# Mutating a nanobody against an Arf family GTPase

The target was a eukaryotic Arf family GTPase: MGQAFSFGNIFSKLWGTNKEIRILILGLDGAGKTTILYRLQMGEVVTTKPTIGFNVETLKYKNITLNIWDLGGQTSIRPYWRCYYSNTSAVIFVVDSTDKDRIDTACKELHQMLKEEELQDSALLVFANKQDQPGAMTAAEVSQALSLTDLKDRSWSIVASSAIKGEGLTEGLDWLMDVIKDEQL

The starting binder was a 126-residue nanobody: QVQLQESGGGLVMTGGSLRLSCAVSGRSLSRYDMAWFRQAPGKEREFVSGMKSRDGSTYSADSVKDRFTISRDKTKNTVYLQMNSLKPEDTAVYYCAAVGLSPGLSIDNPEDMAYWGQGTQVTVSS

In silico complex, binder last:
């Protein structure tokens, strides 16, 4: 892709609103969250370490705040995650589509997080990422492994993506911006 | 807590009209694709008409598509079903239903619905 520059213009659909838009980008380590973050090219990323073993990358631009961290890890850090759940408009859940060994873990982490009361009104976008890799599960296979059709009271979508190639990101983010606009504006 | 409450049912003569209402409480109806289903005695619940939240597109079963119109009023958080040219075979309990916005869920599949109203009886007499 010869013009894989700023994807951040997709967020312009929400710039003219009076509302702060808070989005979480989550997933297991190695799923491609950081690659997606840098592809957005929206200002500077600041790393915060609320406690040992918990690192959060934050990107803030205009009325948009993105917070990114790895799901899983020690039980002792999970209470600190709740500091970031308030007023969340959406969750972007990034999955390594080649990591069949950990897809069940990703499913458990996703559904446990979605039970949080502060996330009940958030939309969910899943990137079935790393589609550029051989052996990647299709978006349909990832959706089934994550039991996404059990989520009947939440707006969700899944998109096949390759963050390294910049493929699928526009489609997913366009859907998400439209849903946030429709549900919260 | 989301609740759906139907109203507007009743007894009507063949060829008559009724308008059903479905008031949504607890959340904005903009969060859902909305549908009407109906169930006649001894029969399975069937899709009547539905509306996609995002673009307002409507879908109706072939048996009603020229006679029934789904609409909404966002300021009243209410969905409507205008039923014209009613026939005795339209006699049923009519249910309002809602499902979250997802390409993976179908507006015409009762198994995909997150919320159901209690139903309102429509009886069409000769």
């Amino acid at each position: 892709m010869g013009q894989a520059f700023s994807f951040g213009n997709i967020f312009s659909k929400l710039w003219g609103t009076n509302k702060e838009i808070r989005i979480l980008i989550l997933g297991l380590d190695g799923a491609g969250k950081t690659t997606i973050l840098y592809r957005l090219q929206m200002g500077e990323v600041v790393t915060t370490k609320p406690t040992i073993g918990f690192n959060v990358e934050t990107l803030k631009y205009k009325n948009i705040t993105l917070n990114i961290w790895d799901l899983g890890g020690q039980t002792s850090i999970r209470p600190y995650w709740r500091c970031y759940y308030s007023n969340t408009s959406a969750v972007i859940f990034v999955v390594d589509s080649t990591d069949k060994d950990r897809i069940d873990t990703a499913c458990k982490e996703l559904h446990q997080m979605l039970k949080e009361e502060e996330l009940q009104d958030s939309a969910l976008l899943v990137f079935a990422n790393k589609q550029d890799q051989p052996g990647a599960m299709t978006a349909a296979e990832v959706s089934q492994a994550l039991s996404l059709t059990d989520l009947k009271d939440r707006s969700w979508s899944i998109v096949a993506s390759s963050a390294i190639k910049g493929e699928g990101l526009t489609e997913g983010l366009d859907w998400l911006m439209d849903v946030i606009k429709d549900e919260q504006l | 807590q989301v609740q759906l409450q139907e109203s507007g049912g009743g007894l009507v003569m063949t060829g008559g009209s009724l308008r059903l209402s479905c008031a949504v409480s607890g959340r904005s109806l903009s969060r859902y694709d909305m549908a009407w289903f109906r169930q006649a005695p001894g029969k399975e619940r069937e899709f009547v008409s539905g509306m996609k939240s995002r673009d307002g597109s409507t879908y109706s079963a072939d048996s009603v598509k020229d006679r029934f119109t789904i609409s909404r009023d966002k300021t009243k958080n209410t969905v409507y079903l205008q039923m014209n040219s009613l026939k005795p075979e339209d006699t049923a309990v009519y249910y309002c239903a809602a499902v979250g916005l997802s390409p993976g869920l179908s507006i015409d599949n009762p198994e995909d619905m997150a919320y159901w109203g209690q139903g309102t009886q429509v009886t069409v007499s000769s």

The site centred on a target strand (Trp156 to Ile158) and the loop before it (Lys152 to Ser155), flanked by acidic Asp121, Asp182 and Glu183. The nanobody's CDR3 loop lay along the strand, while CDR1 and CDR2 offered arginines to the acids.

All structures and binding outcomes here were computed, and none was measured. Each mutant was made from, and compared with, the current lead, meaning the best design so far. Numbering runs sequentially along each chain rather than by an antibody scheme.

## 1. S102D

Ser102 in CDR3 rested against target Trp156 and hydrogen-bonded to both its backbone and side chain. Compared with the starting design, the S102D mutant was predicted to bind far worse. No reliable pose emerged, but a carboxylate probably suits this close approach to the backbone less well than a hydroxyl, which can donate a hydrogen bond.

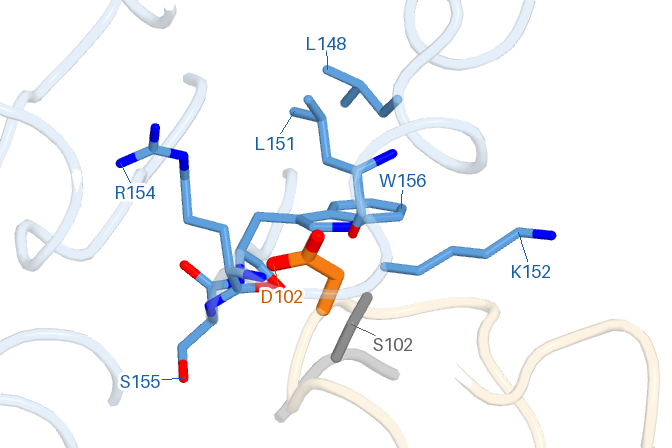
S102D overlaid on the earlier pose, with the old side chain gray, the new one orange and target residues, including Lys152 and Trp156, blue. Here and below, any dashes link polar atoms that lie close in one sampled model; only those that persist from model to model count as bonds in the text.

## 2. G104Y

Gly104 in CDR3 only grazed target Thr149 and Trp156. The computed verdict on G104Y was beneficial, and the mutant became the current lead. Tyr104 lay against target Trp156, Ser157 and Ile158 and hydrogen-bonded to the Ile158 backbone. Covering the strand apparently outweighed two losses: binder Ser102's bond to the Trp156 side chain and binder Leu105's contact with Lys152.

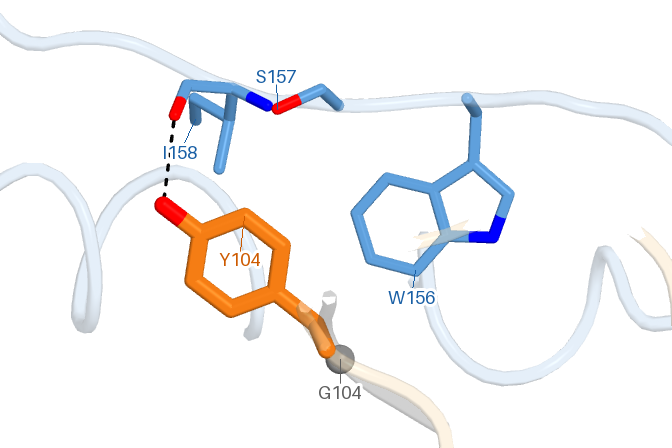
G104Y beside target Trp156, Ser157 and Ile158.

## 3. Y104P

Y104P replaced the tyrosine that now covered the target strand. With proline introduced, predicted binding declined sharply, and the nanobody could not be placed with confidence. Proline lacks both tyrosine's reach and a backbone NH, and it may also have distorted CDR3.

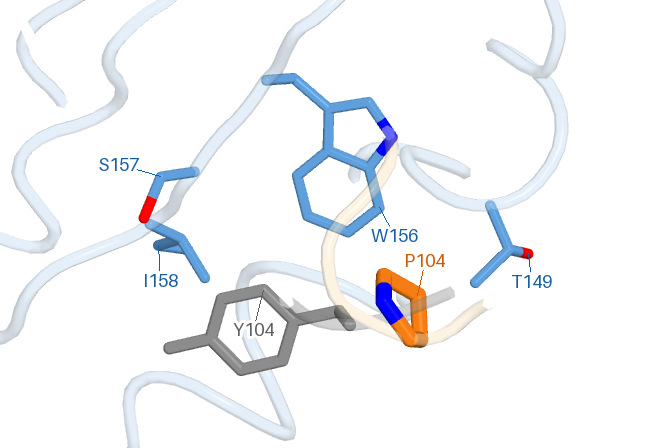
Y104P with target Thr149 and Trp156 to Ile158.

## 4. R27Y

Arg27 in CDR1 formed salt bridges with target Asp121 and Asp153 and a hydrogen bond to the Gln120 backbone. The modelled outcome of R27Y was a large loss of binding. There was no trustworthy complex to inspect, but a neutral ring presumably could not replace a positive charge between two acids.

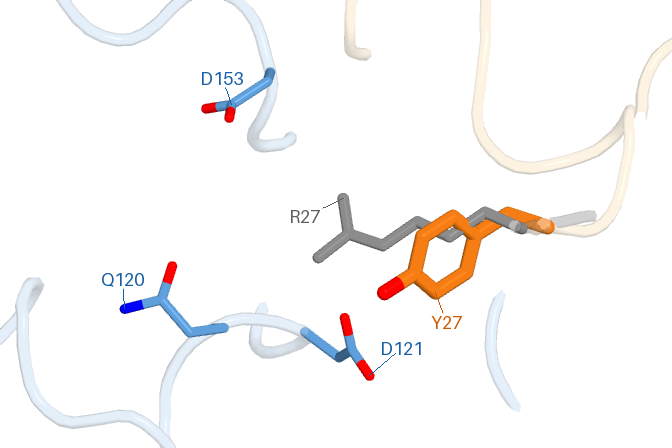
R27Y near target Gln120, Asp121 and Asp153.

## 5. Y104M

Y104M put a flexible chain in place of binder Tyr104, which spanned target Trp156 to Ile158. Against the current lead, its predicted binding was judged worse. Met104 kept only the Trp156 contact and made no hydrogen bond to Ile158, suggesting that hydrophobic bulk alone was insufficient here.

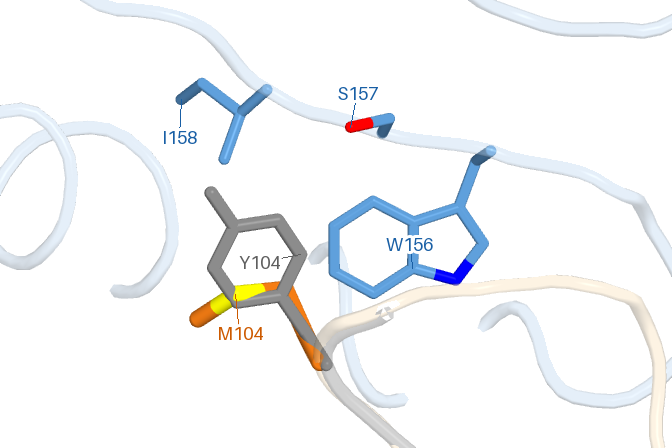
Y104M alongside target Trp156, Ser157 and Ile158.

## 6. R54P and L101A

Arg54 in CDR2 touched target Asp178 and formed a salt bridge with Asp182. Leu101 in CDR3 leaned on target Ser155 and paired backbone to backbone with Trp156. The prediction for R54P with L101A was strongly beneficial, and both mutations were carried forward.

Pro54 sat against Asp178, Val179 and Asp182 on a target helix, while Ala101 preserved leucine's contacts. Binder Ser30 gained hydrogen bonds to Asp182, although binder Arg27, Glu111 and Ala114 lost contacts with Gln120, Lys152 and Asp153, respectively. A closer fit to the helix may have repaid the lost salt bridge, but neither mutation was tried alone, so neither can take the credit.

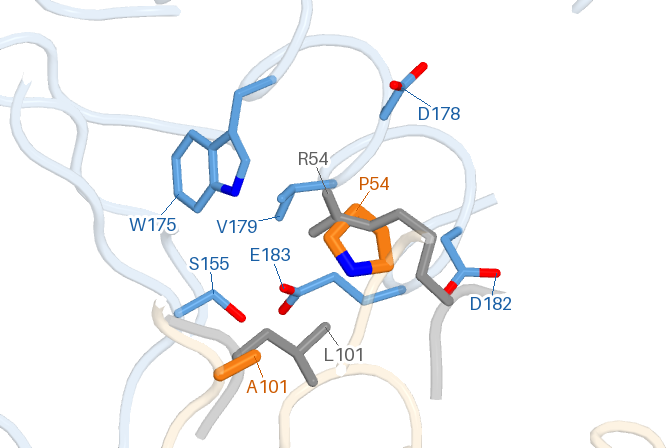
L101A and R54P with target Ser155, Asp178, Val179 and Asp182.

## 7. V99Q

Val99 in CDR3 packed against target Lys152. When V99Q was introduced, computed binding declined. Gln99 hardly reached the lysine, binder Leu105 lost its packing with Thr149 and Trp156, and binder Tyr32 lost its packing with Asp153, which binder Ala114 touched again. The compact, branched valine probably helped seat the surrounding loops.

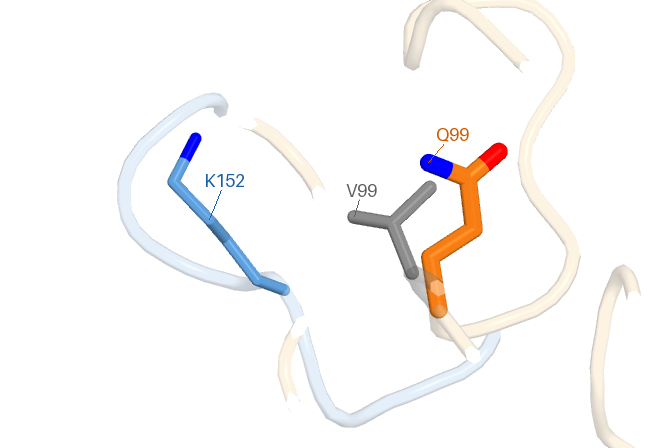
V99Q next to target Lys152.

## 8. Y104H

Binder Tyr104 still covered the target strand and bonded to the Ile158 backbone. The predicted outcome of Y104H was an improvement, making this mutant the current lead. His104 retained those contacts and added a hydrogen bond to target Ser157, while the backbone of binder Asp112 gained one to Lys152. The smaller ring seems to have combined flat packing with better-placed polar atoms.

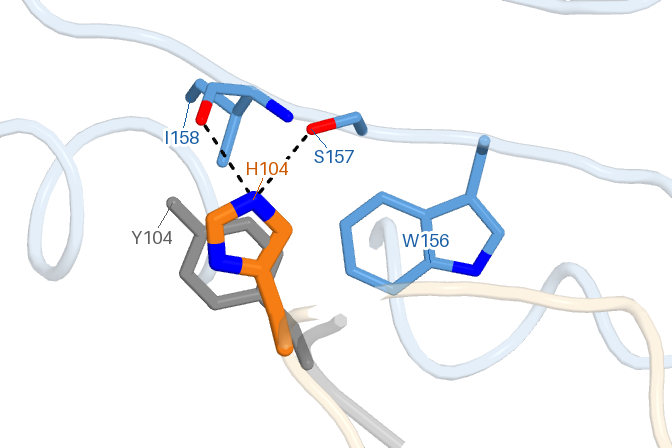
Y104H against target Trp156, Ser157 and Ile158.

## 9. D112Q

Asp112 in CDR3 held target Lys152 through that backbone hydrogen bond. The D112Q mutant was predicted to bind worse than the current lead. Gln112 only brushed Lys152, which bonded to the backbone of binder Glu111 instead, and the CDR1 arginines rearranged their hydrogen bonds. Aspartate may have helped through its charge near the lysine or by shaping the loop.

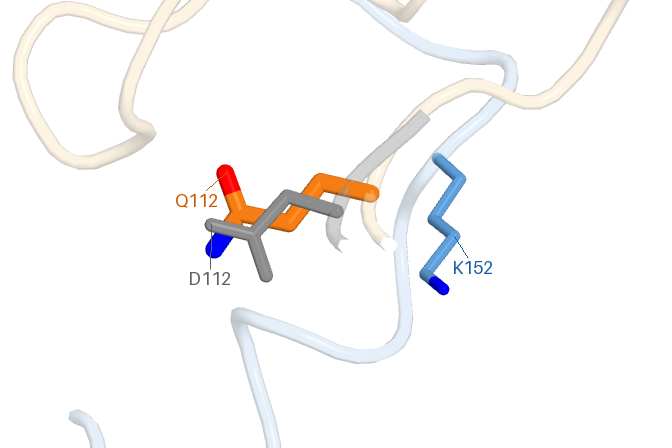
D112Q near target Lys152.

## 10. Y32H and L105Y

Tyr32 in CDR1 touched and hydrogen-bonded to target Asp153, while Leu105 in CDR3 rested on Trp156. The computed verdict on Y32H with L105Y was strongly detrimental. His32 made no lasting target contact, whereas Tyr105 met target Thr149, Lys152 and Trp156 and added hydrogen bonds. Losing the Asp153 bond may have outweighed those gains, but the two mutations' effects could not be separated.

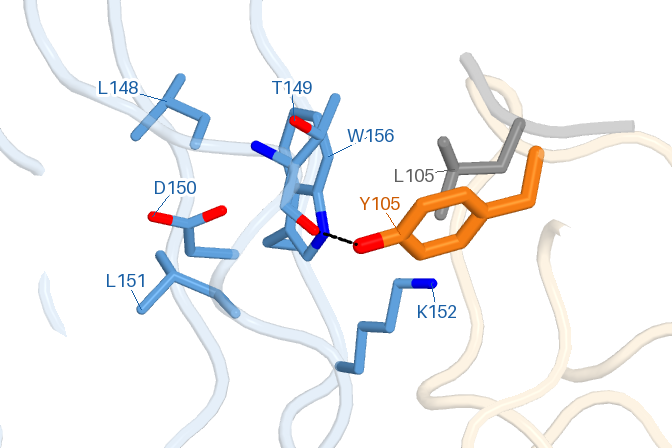
L105Y among target Thr149, Lys152 and Trp156.

## 11. S30R

Ser30 in CDR1 touched target Asp182 and Glu183, bonding to the backbone and side chain of Asp182. With S30R, modelled binding held about steady, and the mutation was not kept. Arg30 retained the backbone bond and packing at Asp182. Binder Arg31 gained a salt bridge with Asp121 as framework Arg72 lost one with Asp182, so the changes may have cancelled.

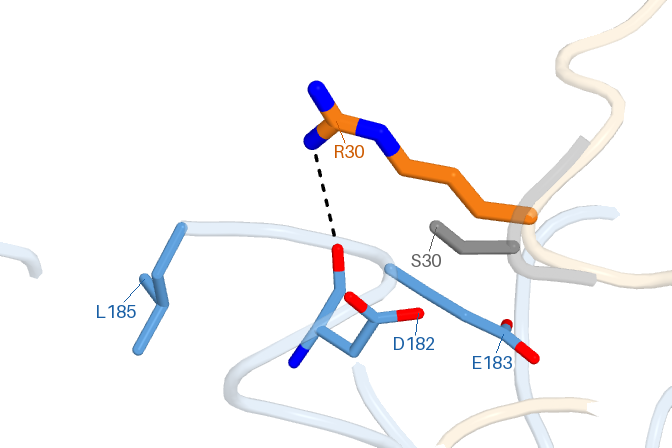
S30R beside target Asp182, Glu183 and Leu185.

## 12. G100W and H104T

Gly100 in CDR3 paired its backbone with that of target Lys152, and binder His104 covered the strand. The predicted outcome of G100W with H104T was a large loss, leaving no dependable pose. Tryptophan may have crowded the backbone pairing, and threonine may have covered too little of the strand; either or both could be responsible.

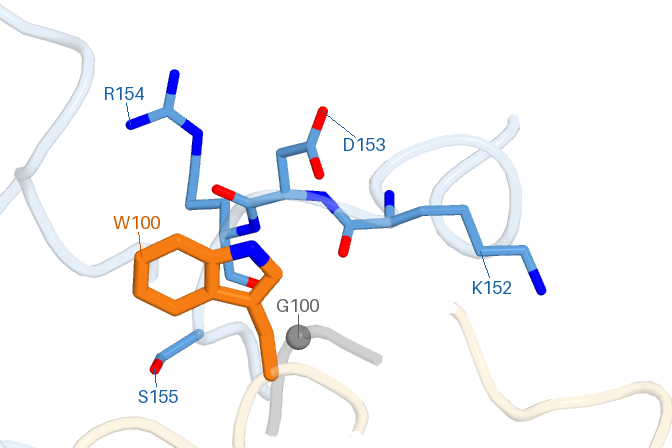
G100W at the target loop from Lys152 to Ser155.

## 13. Y32V and S102Y

Binder Tyr32 bonded to target Asp153, and binder Ser102 to the Trp156 backbone. Set against the current lead, the mutant carrying Y32V and S102Y was predicted to bind far worse. Its placement was too uncertain to read contacts or divide the blame. Valine lacks tyrosine's hydroxyl and reach, while a large ring may not fit at position 102.

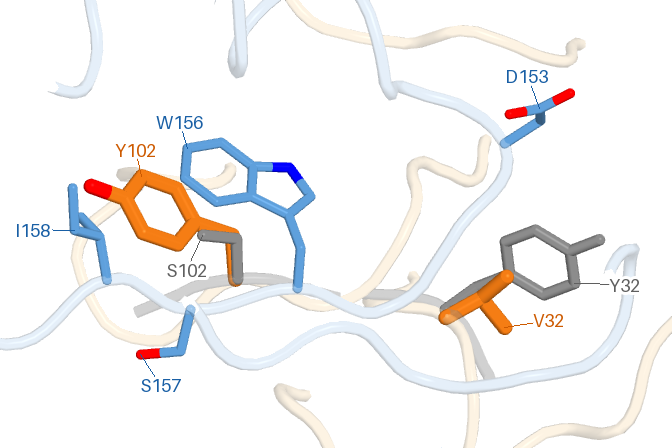
S102Y and Y32V with target Asp153 and Trp156 to Ile158.

## 14. R31H and H104T

Arg31 in CDR1 formed a salt bridge with target Asp153, hydrogen-bonded with Gln120, Asp153 and Ser155, and touched Glu183, though it lay near positively charged Arg154. Binder His104 spanned Trp156 to Ile158. The prediction for R31H with H104T was strongly detrimental.

His31 kept only Glu183, and Thr104 only Trp156. Binder Arg72 and Asp112 also lost their links to the target. Both patches thinned, so both mutations plausibly contributed.

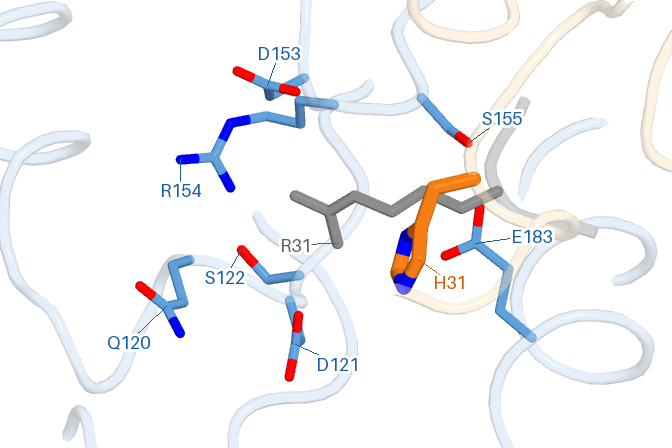
R31H among target Gln120, Asp153, Arg154, Ser155 and Glu183.

## 15. R27N

Binder Arg27 still bridged target Asp121 and Asp153. When R27N was introduced, predicted binding fell steeply. The short, neutral Asn27 made neither salt bridge and scarcely reached Asp121. Together with R27Y, this suggested that the position needed length and positive charge.

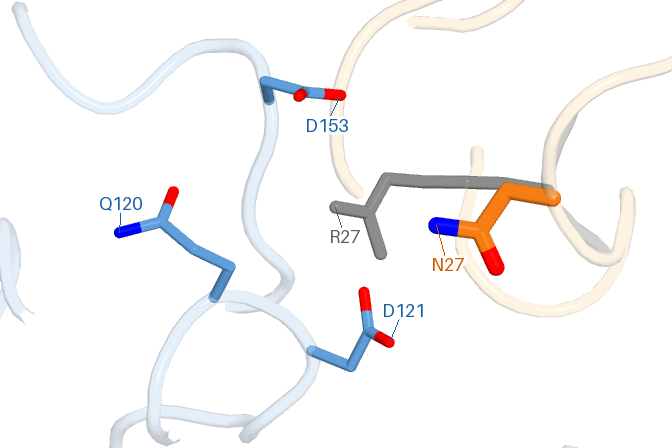
R27N with target Gln120, Asp121 and Asp153.

## 16. G100E

Binder Gly100 lay backbone to backbone with target Lys152. The computed outcome of G100E was a large loss of binding, and no convincing complex was found. Target Asp153 may have repelled the glutamate, although lack of room for a side chain would also fit the earlier mutant containing G100W.

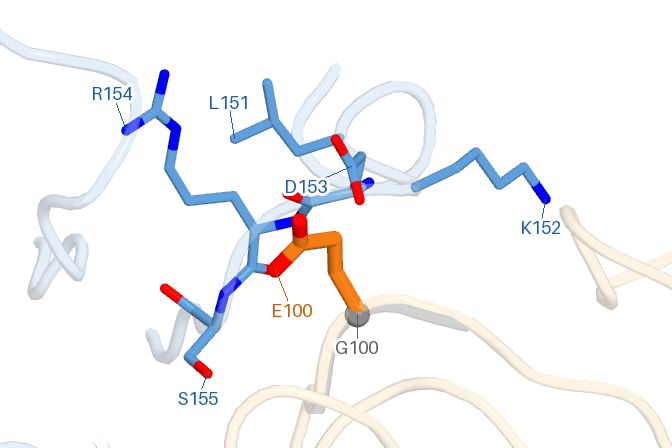
G100E overlaid on the earlier pose, beside target Leu151 to Ser155.

## The final design

The best design was mutant 8, which differed from the start by R54P, L101A and G104H and was predicted to bind far better.

Its sequence was: QVQLQESGGGLVMTGGSLRLSCAVSGRSLSRYDMAWFRQAPGKEREFVSGMKSPDGSTYSADSVKDRFTISRDKTKNTVYLQMNSLKPEDTAVYYCAAVGASPHLSIDNPEDMAYWGQGTQVTVSS

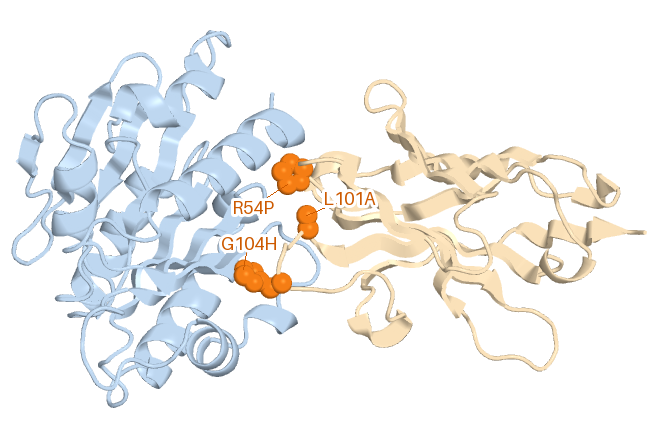
The whole final complex, with the target pale blue, the binder pale orange and the side chains that differ from the start as orange spheres.

## What this target wants from a binder

Along the target's loop and strand, the predictions favored a close-fitting CDR3 with small residues: Gly100, Ala101 and Ser102 all hydrogen-bonded to the target backbone. Binder position 104 did best with a flat ring able to form hydrogen bonds, histidine ahead of tyrosine, and tyrosine ahead of glycine, methionine or proline. Near target Lys152, binder Val99 and Asp112 were each preferred to glutamine.

At target Asp121 and Asp153, the predictions favored a long, positive side chain at binder position 27. Binder Arg31 and Tyr32 also appeared to carry this patch, although they were changed only in double mutants. At the target helix, compact Pro54 was favored in combination with Ala101, and binder position 30 accepted serine or arginine.

The predictions argued against acidic residues at binder positions 100 and 102, probably against bulky ones there too, and against neutral replacements for Arg27. Extra contacts in one loop did not ensure better predicted binding when another loop lost its hold.